# Tuning a minibinder against a Bilophila DNA transposition protein

The target was a DNA transposition protein from Bilophila.

Target sequence: MSDARLPRNARDIIDRLGPAVTLRLIRALGGTTIPVPMRLTPVGEARYRRLCDMIGEDTAKALCREYAGTNLYIPTCRQAAADERDAALIRDRDAMARAGLSEREIVTGLALKYHLSDRHVWRVLHRVPEEKTSLFPLQRQGRLL

Starting binder sequence: MNADDVDVDKMSDEEFDDFTERALSDPELQRALRKAVRKTKPGSRKAALLQLALAIIAAAANQ

Backbone model:
């Protein structure tokens, strides 16, 4: 539940392949699903060679070592970055509220800090986890400000 | 490299890619990364990649 906003594949990829390989993979193939070859047949080896051309041999070797035979979704660069930015923004909101700032002061300060519009900040701060509160489709029509 | 001397807008794509990869494990470059994010135009490719590097650093630090 708490992990719904951070793709499980991104964290799993970091854990298995490390941060550098993960950065290269998302930079090169973010937003795609990769059928990772098992390299047991000439077809599988040909697929591996094409993967090397796309992401470099070191990255392709690591990917096949850990994910052979799977279809791996590679999260987008923008989605992963937006999720982390939004999480940081919420943590800052909580700290500013503990410091006694008003909601208007918080929204203005966060908009300046993160180079977002006030409306965007408001949407992030009042976002309700869709899985927990989306029992009624009409809530989407009431939209965040 | 001194964090105050970094200007990502003047980097080639190759220099930028190297910078973000090296920053994943170098605290001084991580400071430079955080400063560069504040200077980079929101929504640009470089801004997205800088934020991604920060997200990976944060995720890796919890391991």
């Amino acid at each position: 539940m708490s992990d719904a906003r951070l793709p499980r594949n991104a964290r799993d990829i970091i854990d298995r392949l490390g941060p550098a390989v993960t950065l290269r993979l998302i930079r090169a193939l973010g937003g795609t699903t990769i059928p990772v070859p098992m390299r047991l047949t000439p077809v599988g080896e040909a697929r591996y060679r094409r993967l090397c051309d796309m992401i470099g041999e070191d990255t392709a070797k690591a990917l096949c070592r850990e994910y052979a035979g799977t279809n791996l979704y590679i999260p987008t660069c923008r989605q992963a970055a937006a999720d982390e930015r939004d999480a940081a923004l919420i943590r800052d909101r909580d700290a500013m509220a503990r410091a006694g700032l008003s909601e208007r002061e918080i929204v203005t300060g966060l908009a300046l800090k993160y180079h977002l519009s006030d409306r965007h900040v408001w949407r992030v701060l009042h976002r309700v986890p869709e899985e927990k509160t989306s029992l009624f489709p009409l809530q989407r029509q009431g939209r965040l400000l | 490299m001194n964090a105050d001397d970094v200007d990502v807008d003047k980097m080639s794509d190759e220099e930028f890619d190297d910078f973000t990869e090296r920053a994943l494990s170098d605290p001084e470059l991580q400071r430079a990364l955080r400063k560069a994010v504040r200077k980079t135009k929101p929504g640009s490719r470089k801004a997205a990649l800088l934020q991604l590097a920060l997200a990976i650093i944060a995720a890796a630090a919890n391991q």

Every structure and binding verdict here came from computation, not from experiment.

## Trial 1: R45D + A48W

Both replacements were in binder helix 3, where Arg45 grazed target Arg27 and Ala48 lay just within reach of target Cys77 and Ala81. The pair was predicted to be neutral, so the starting sequence remained the working design.

Asp45 had no consistent partner, while Trp48 rested on target Ala81. Binder Lys41 and Pro42 picked up target His115 and Tyr114, respectively, but binder Arg38 came near the similarly charged target Arg91. The added packing and repulsion may have offset each other.

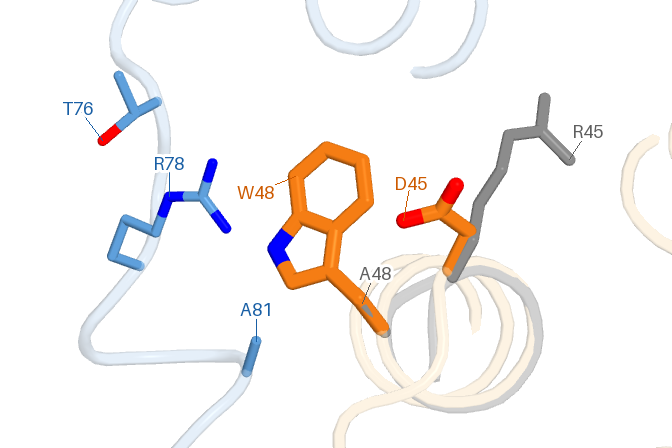
R45D + A48W near target Thr76, Arg78 and Ala81, with the old binder overlaid on the new pose, old side chains in gray, new ones in orange and target residues in blue. Throughout, dashed lines are the polar contacts of just the one model drawn; the text counts only contacts that most of the models share.

## Trial 2: D17N + N62H

Asp17, in binder helix 1, formed a salt bridge with target Arg27, whereas Asn62 in helix 3 had no lasting contact. The variant ranked about level with the working design and was not kept.

Asn17 stayed against Arg27 through a hydrogen bond, and His62 reached target Arg91. A neutral amide can accept a hydrogen bond from arginine, so the charge at position 17 may have been dispensable, although His62 could have masked a loss.

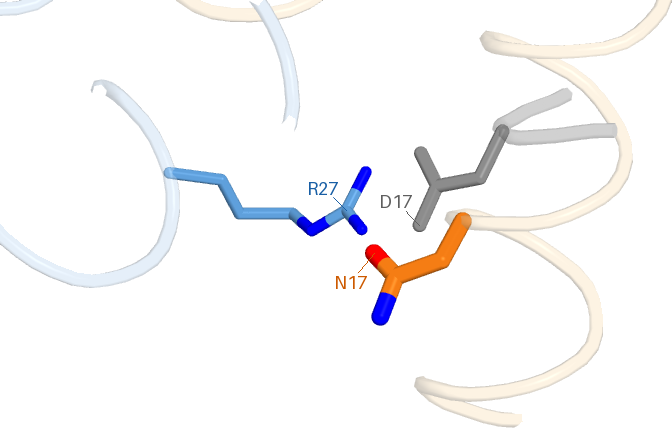
D17N beside target Arg27.

## Trial 3: S44Q

Ser44 sat in the binder loop leading into helix 3 and did not engage the target consistently. With glutamine there, predicted affinity was far lower, and serine stayed.

Gln44 found no partner either, but the binder shifted, and its Leu52 replaced its Gln51 against target Ala81. The contacts did not explain so large a drop. Serine often caps the start of a helix, so a disturbed loop was one possibility.

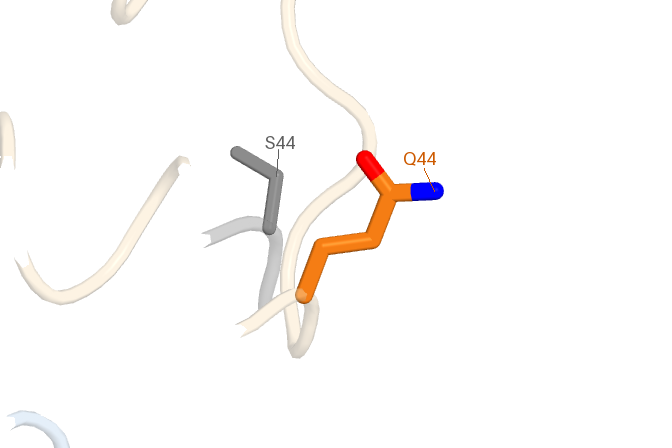
S44Q, with no target residue near enough to be shown.

## Trial 4: A58Y

This replacement put a large aromatic ring at binder Ala58, a helix 3 residue with no regular target contact. The result was expected to be a weaker binder and was dropped.

Tyr58 did reach target Tyr114, but the pose moved and binder Gln51 lost target Ala81. Accommodating the ring probably cost more across the interface than the new contact returned.

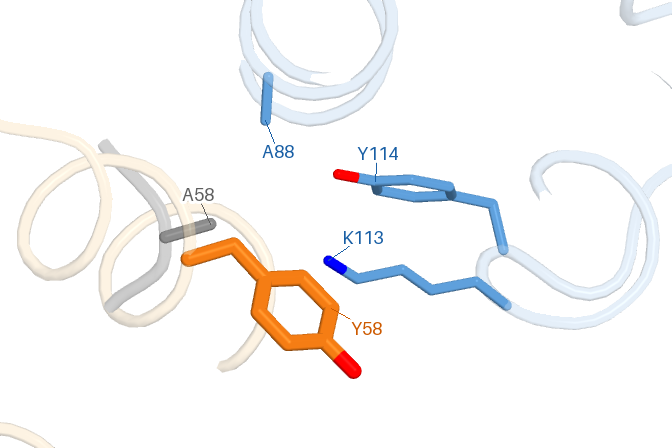
A58Y near target Ala88, Lys113 and Tyr114, with the old binder superimposed on the new pose.

## Trial 5: D17N + A60M

Binder Asp17, the salt-bridge partner of target Arg27, was replaced along with Ala60 in helix 3, which only brushed target Ile14. This combination ranked higher and became the working design.

Asn17 still lay against Arg27, and Met60 reached target Pro19. Binder Gln51 and Leu52 lost target Ala81 and Cys77, respectively. A flexible methionine covering the nonpolar proline ring was a plausible source of the gain, but neither replacement was tested alone.

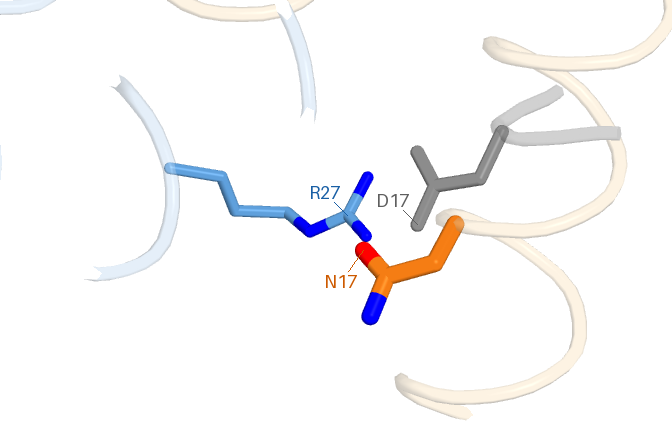
D17N and the neighboring target Arg27.

## Trial 6: E21K + L24K + A48Y + L52F

In binder helix 1, Glu21 formed salt bridges with target Arg24 and Arg27, and Leu24 covered target Pro19, Ala20 and Leu23. In helix 3, Ala48 skimmed target Cys77 and Arg78, while Leu52 sat against target Leu23, Ile26 and Ala80. Together, the replacements were predicted to be strongly deleterious, and none was kept.

The variant could not be placed reliably on the target, leaving its contacts unknown. Lysines facing arginines and a nonpolar patch were likely liabilities, though the blame could not be assigned to any one change.

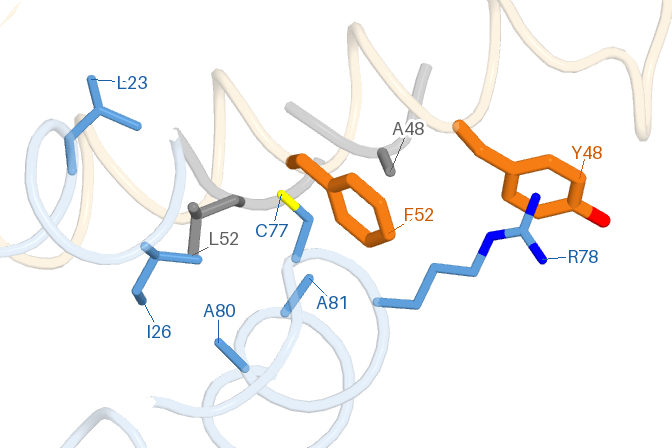
A48Y + L52F with the variant placed on the earlier pose, near target Leu23, Ile26, Cys77, Arg78, Ala80 and Ala81.

## Trial 7: A48E

Binder Ala48, at the fringe of target Cys77 and Arg78, was next changed on its own. Glutamate was predicted to improve binding and was carried forward.

Glu48 formed a salt bridge with Arg78. The pose shifted, bringing binder Pro42 onto target His115 and binder Gln51 onto target Ala81, while binder Leu49 and Leu52 left target Cys77 and Ala80. Giving the arginine an oppositely charged partner was the likeliest explanation.

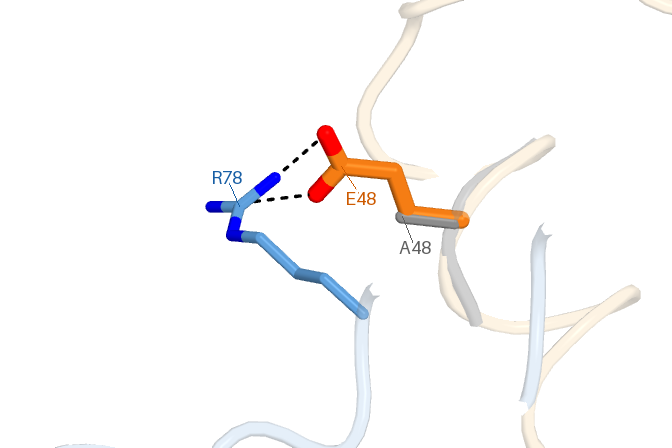
A48E and target Arg78, with the old binder aligned to the new pose.

## Trial 8: R38Q

In the working design, Arg38 of binder helix 2 leaned on target Lys113 and Tyr114, putting positive charges close together. Predicted affinity was essentially unchanged with glutamine, so arginine remained.

Gln38 kept the Lys113 contact without the repulsion, but no longer reached Tyr114. Electrostatic relief may have been balanced by lost packing.

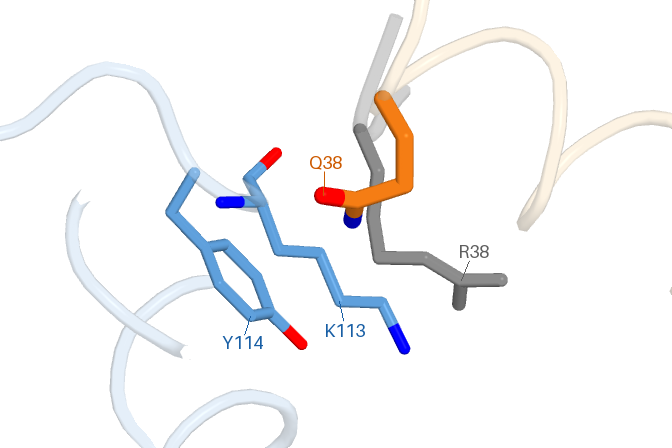
R38Q beside target Lys113 and Tyr114.

## Trial 9: A55F

Ala55, in binder helix 3, made only glancing contact with target Ala4, Leu6, Ala80 and Glu84. The phenylalanine variant ranked far lower and was discarded.

Phe55 pressed against Glu84, and the binder was displaced. Light contact with several neighbors may have meant that alanine already occupied a tight space, with no room for a ring.

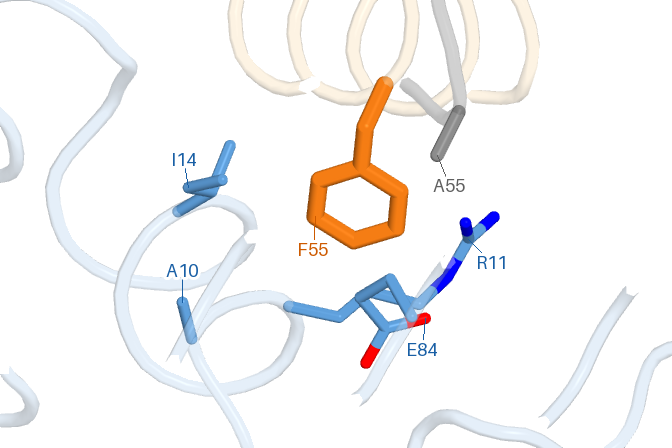
A55F near target Ala10, Arg11, Ile14 and Glu84, with the old binder overlaid on the new pose.

## Trial 10: L24V

This replacement shortened binder Leu24, which lay across target Pro19, Ala20 and Leu23. It was predicted to impair binding severely, and leucine was retained.

Val24 held only Pro19. Along helix 1, binder Asn17 lost target Arg27 and binder Glu21 lost target Arg24, while binder Asp13 and Glu14 took up salt bridges with those arginines. Valine, shorter and less suited to helices, probably covered the nonpolar patch too poorly for the new charge pairs to compensate.

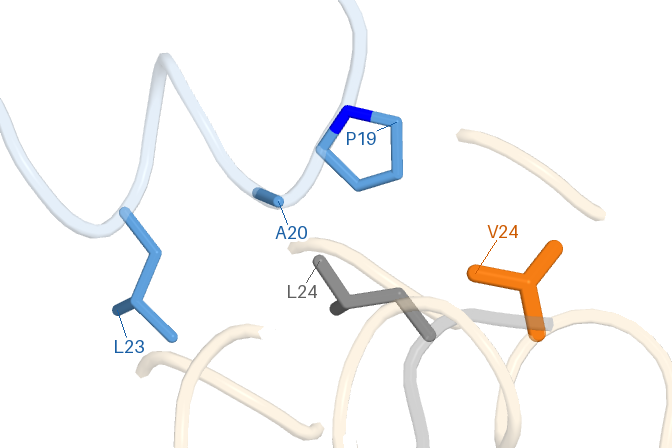
L24V facing target Pro19, Ala20 and Leu23.

## Trial 11: A55M

Binder Ala55, lightly touching target Ala4, Leu6, Ala80 and Glu84, was this time replaced with flexible methionine. The variant was expected to be a much weaker binder and was set aside.

Met55 met Glu84 and the pose shifted, just as with phenylalanine. Similar results from a rigid ring and a pliable chain suggested that bulk itself was the problem.

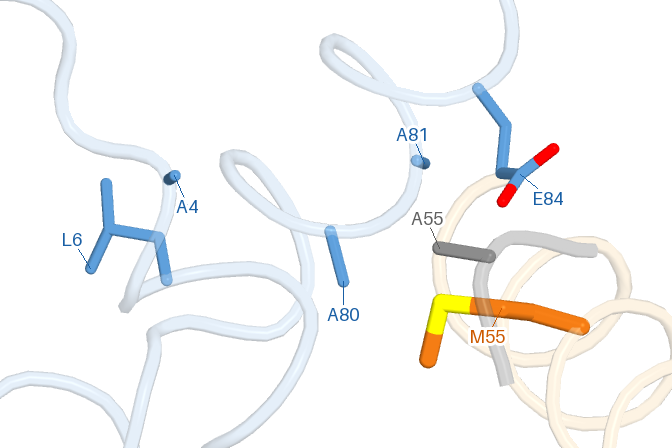
A55M among target Ala4, Leu6, Ala80, Ala81 and Glu84.

## Trial 12: L52F

Leu52, in binder helix 3, was nestled against target Leu23, Ile26 and Cys77. Phenylalanine alone at this position was predicted to be deleterious, so the working design kept leucine.

Phe52 retained Leu23 and Ile26 and reached target Ala80 and Ala81. However, the binder moved, and its Pro42, Gln51 and Ile56 lost target His115, Ala81 and Ile14, respectively. The larger side chain seemed to gain local contact at the expense of the overall fit.

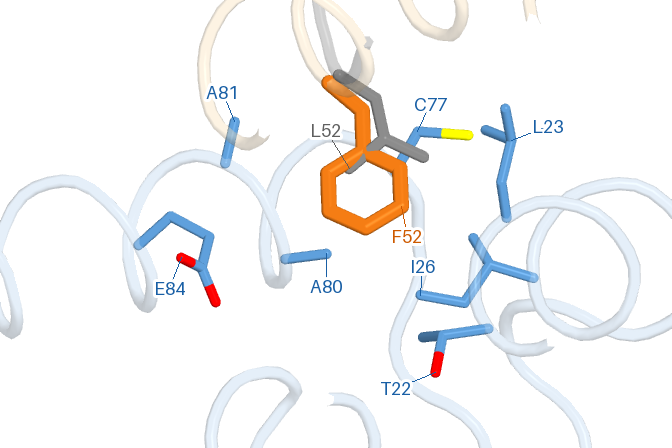
L52F near target Leu23, Ile26, Cys77, Ala80 and Ala81, with the old binder superimposed on the new pose.

## Trial 13: A59Y

Near the end of binder helix 3, Ala59 contacted target Leu6. Predicted affinity was higher with tyrosine, which joined the working design.

Tyr59 kept Leu6, extended to target Arg11, Ile14 and Asp15, and formed a hydrogen bond with that aspartate. Elsewhere, binder Pro42 gained target Tyr114, and binder Arg45 approached the like-charged target Arg78. The site apparently suited both parts of tyrosine, offering nonpolar surface for the ring and an acceptor for the hydroxyl.

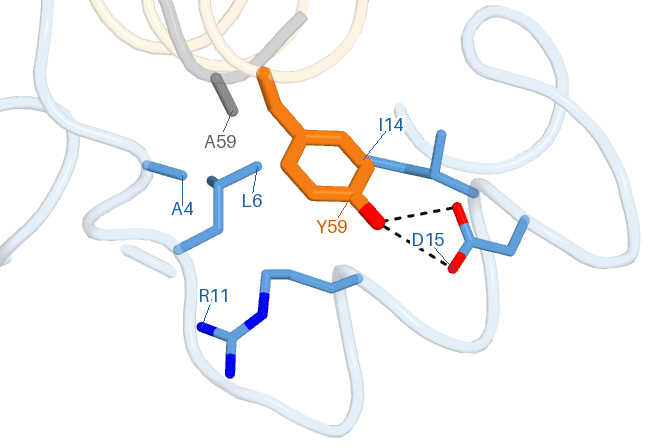
A59Y among target Ala4, Leu6, Arg11, Ile14 and Asp15.

## Trial 14: E48D

Binder Glu48, paired with target Arg78, was shortened by one methylene group. The change was predicted to be neutral, and glutamate stayed.

Asp48 preserved the salt bridge, although binder Gln51 and Leu54 lost target Arg85 and Glu84, and binder Leu49 regained target Cys77. Negative charge appeared to matter more here than exact length.

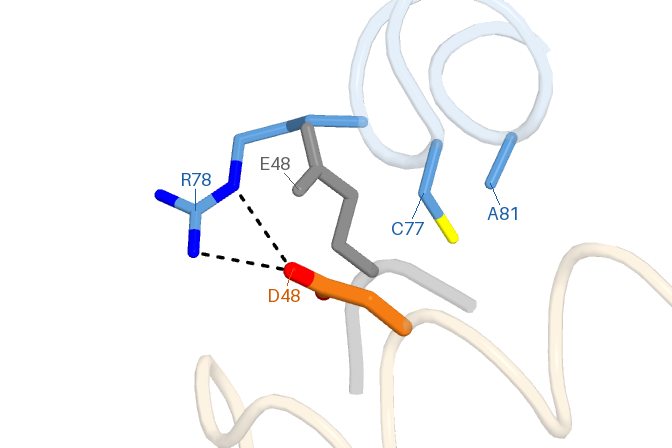
E48D beside target Cys77, Arg78 and Ala81.

## Trial 15: R38E + Q51N + I56L + A61R

By this point binder Arg38 had no persistent target contact, nor did Ala61 in helix 3. On that helix, Gln51 touched target Ala81, Glu84 and Arg85, and Ile56 touched target Ile14, Pro19 and Leu23. The set was predicted to be beneficial and was adopted whole.

Leu56 kept Ile14 and Leu23 but traded Pro19 for target Leu6. Asn51 kept the same partners, Glu38 remained unengaged, and Arg61 grazed target Met1. Binder Ala55 settled onto target Ala80, while binder Tyr59 lost its packing against target Asp15 but kept the hydrogen bond. Helix 3 may have seated better, although no replacement could be credited individually.

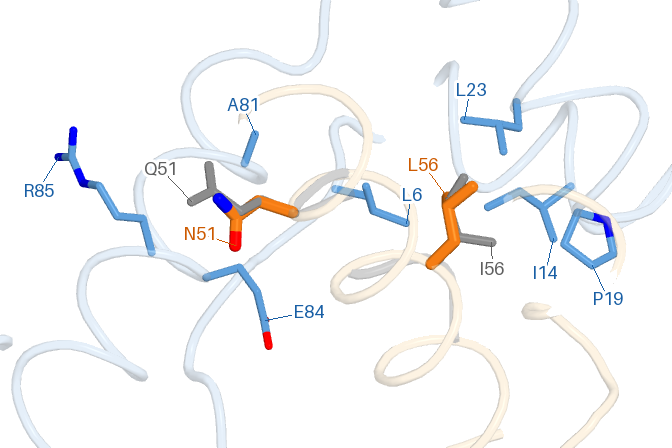
Q51N + I56L with target Leu6, Ile14, Pro19, Leu23, Ala81, Glu84 and Arg85.

## Trial 16: N51E

Binder Asn51 presented a neutral amide to target Ala81, Glu84 and Arg85. With glutamate in its place the design ranked lower, so asparagine was kept.

Glu51 formed a salt bridge with Arg85 but left Glu84. Binder Glu38 paired with target Lys113 while nearing target Asp92, and binder Pro42 and Glu48 lost packing against target Tyr114 and Arg78. Repulsion from the target's acidic residues, along with the lost packing, may have outweighed the new salt bridges.

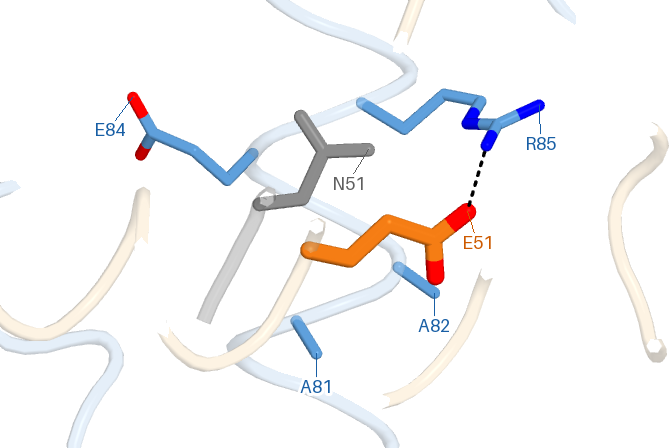
N51E near target Ala81, Ala82, Glu84 and Arg85.

## The final design: D17N + R38E + A48E + Q51N + I56L + A59Y + A60M + A61R

The best design overall came from trial 15. It ranked far higher than the starting binder, and its interface was predicted with confidence.

Final binder sequence: MNADDVDVDKMSDEEFNDFTERALSDPELQRALRKAVEKTKPGSRKAELLNLALALIAYMRNQ

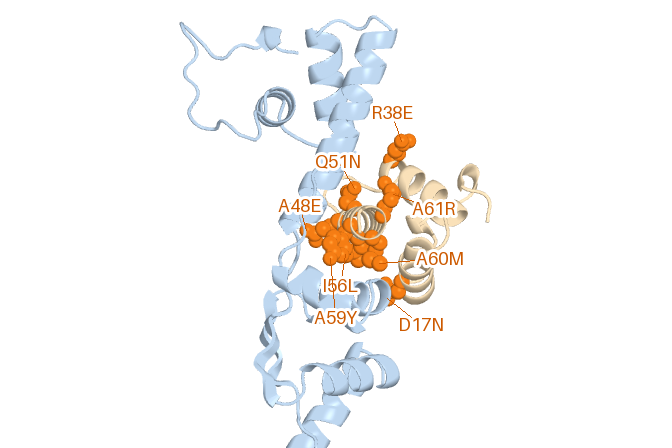
The whole final complex, with the target in pale blue, the binder in pale orange and side chains that differ from the start as orange spheres.

## What this target wants from a binder

The predictions favored a nonpolar center, with binder leucines at 24, 52 and 56 converging on target Leu23 and its surroundings, and binder Met60 covering target Pro19. Tyrosine suited binder position 59, where it could lie along target Leu6, Arg11 and Ile14 and hydrogen-bond to target Asp15.

Around that center, the favored designs met the target's arginines with acidic or polar side chains. Binder Glu21 paired with target Arg24 and Arg27, binder Asn17 also engaged Arg27, and either acid at binder position 48 served target Arg78. Position 51, facing both target Glu84 and Arg85, did better with a neutral amide.

The predictions argued against bulk at binder position 55, glutamine in place of Ser44 and valine at 24, and less strongly against phenylalanine at 52, tyrosine at 58 and glutamate at 51. Several of these made new contacts and still ranked lower, so an added contact had to be weighed against what the rest of the interface gave up.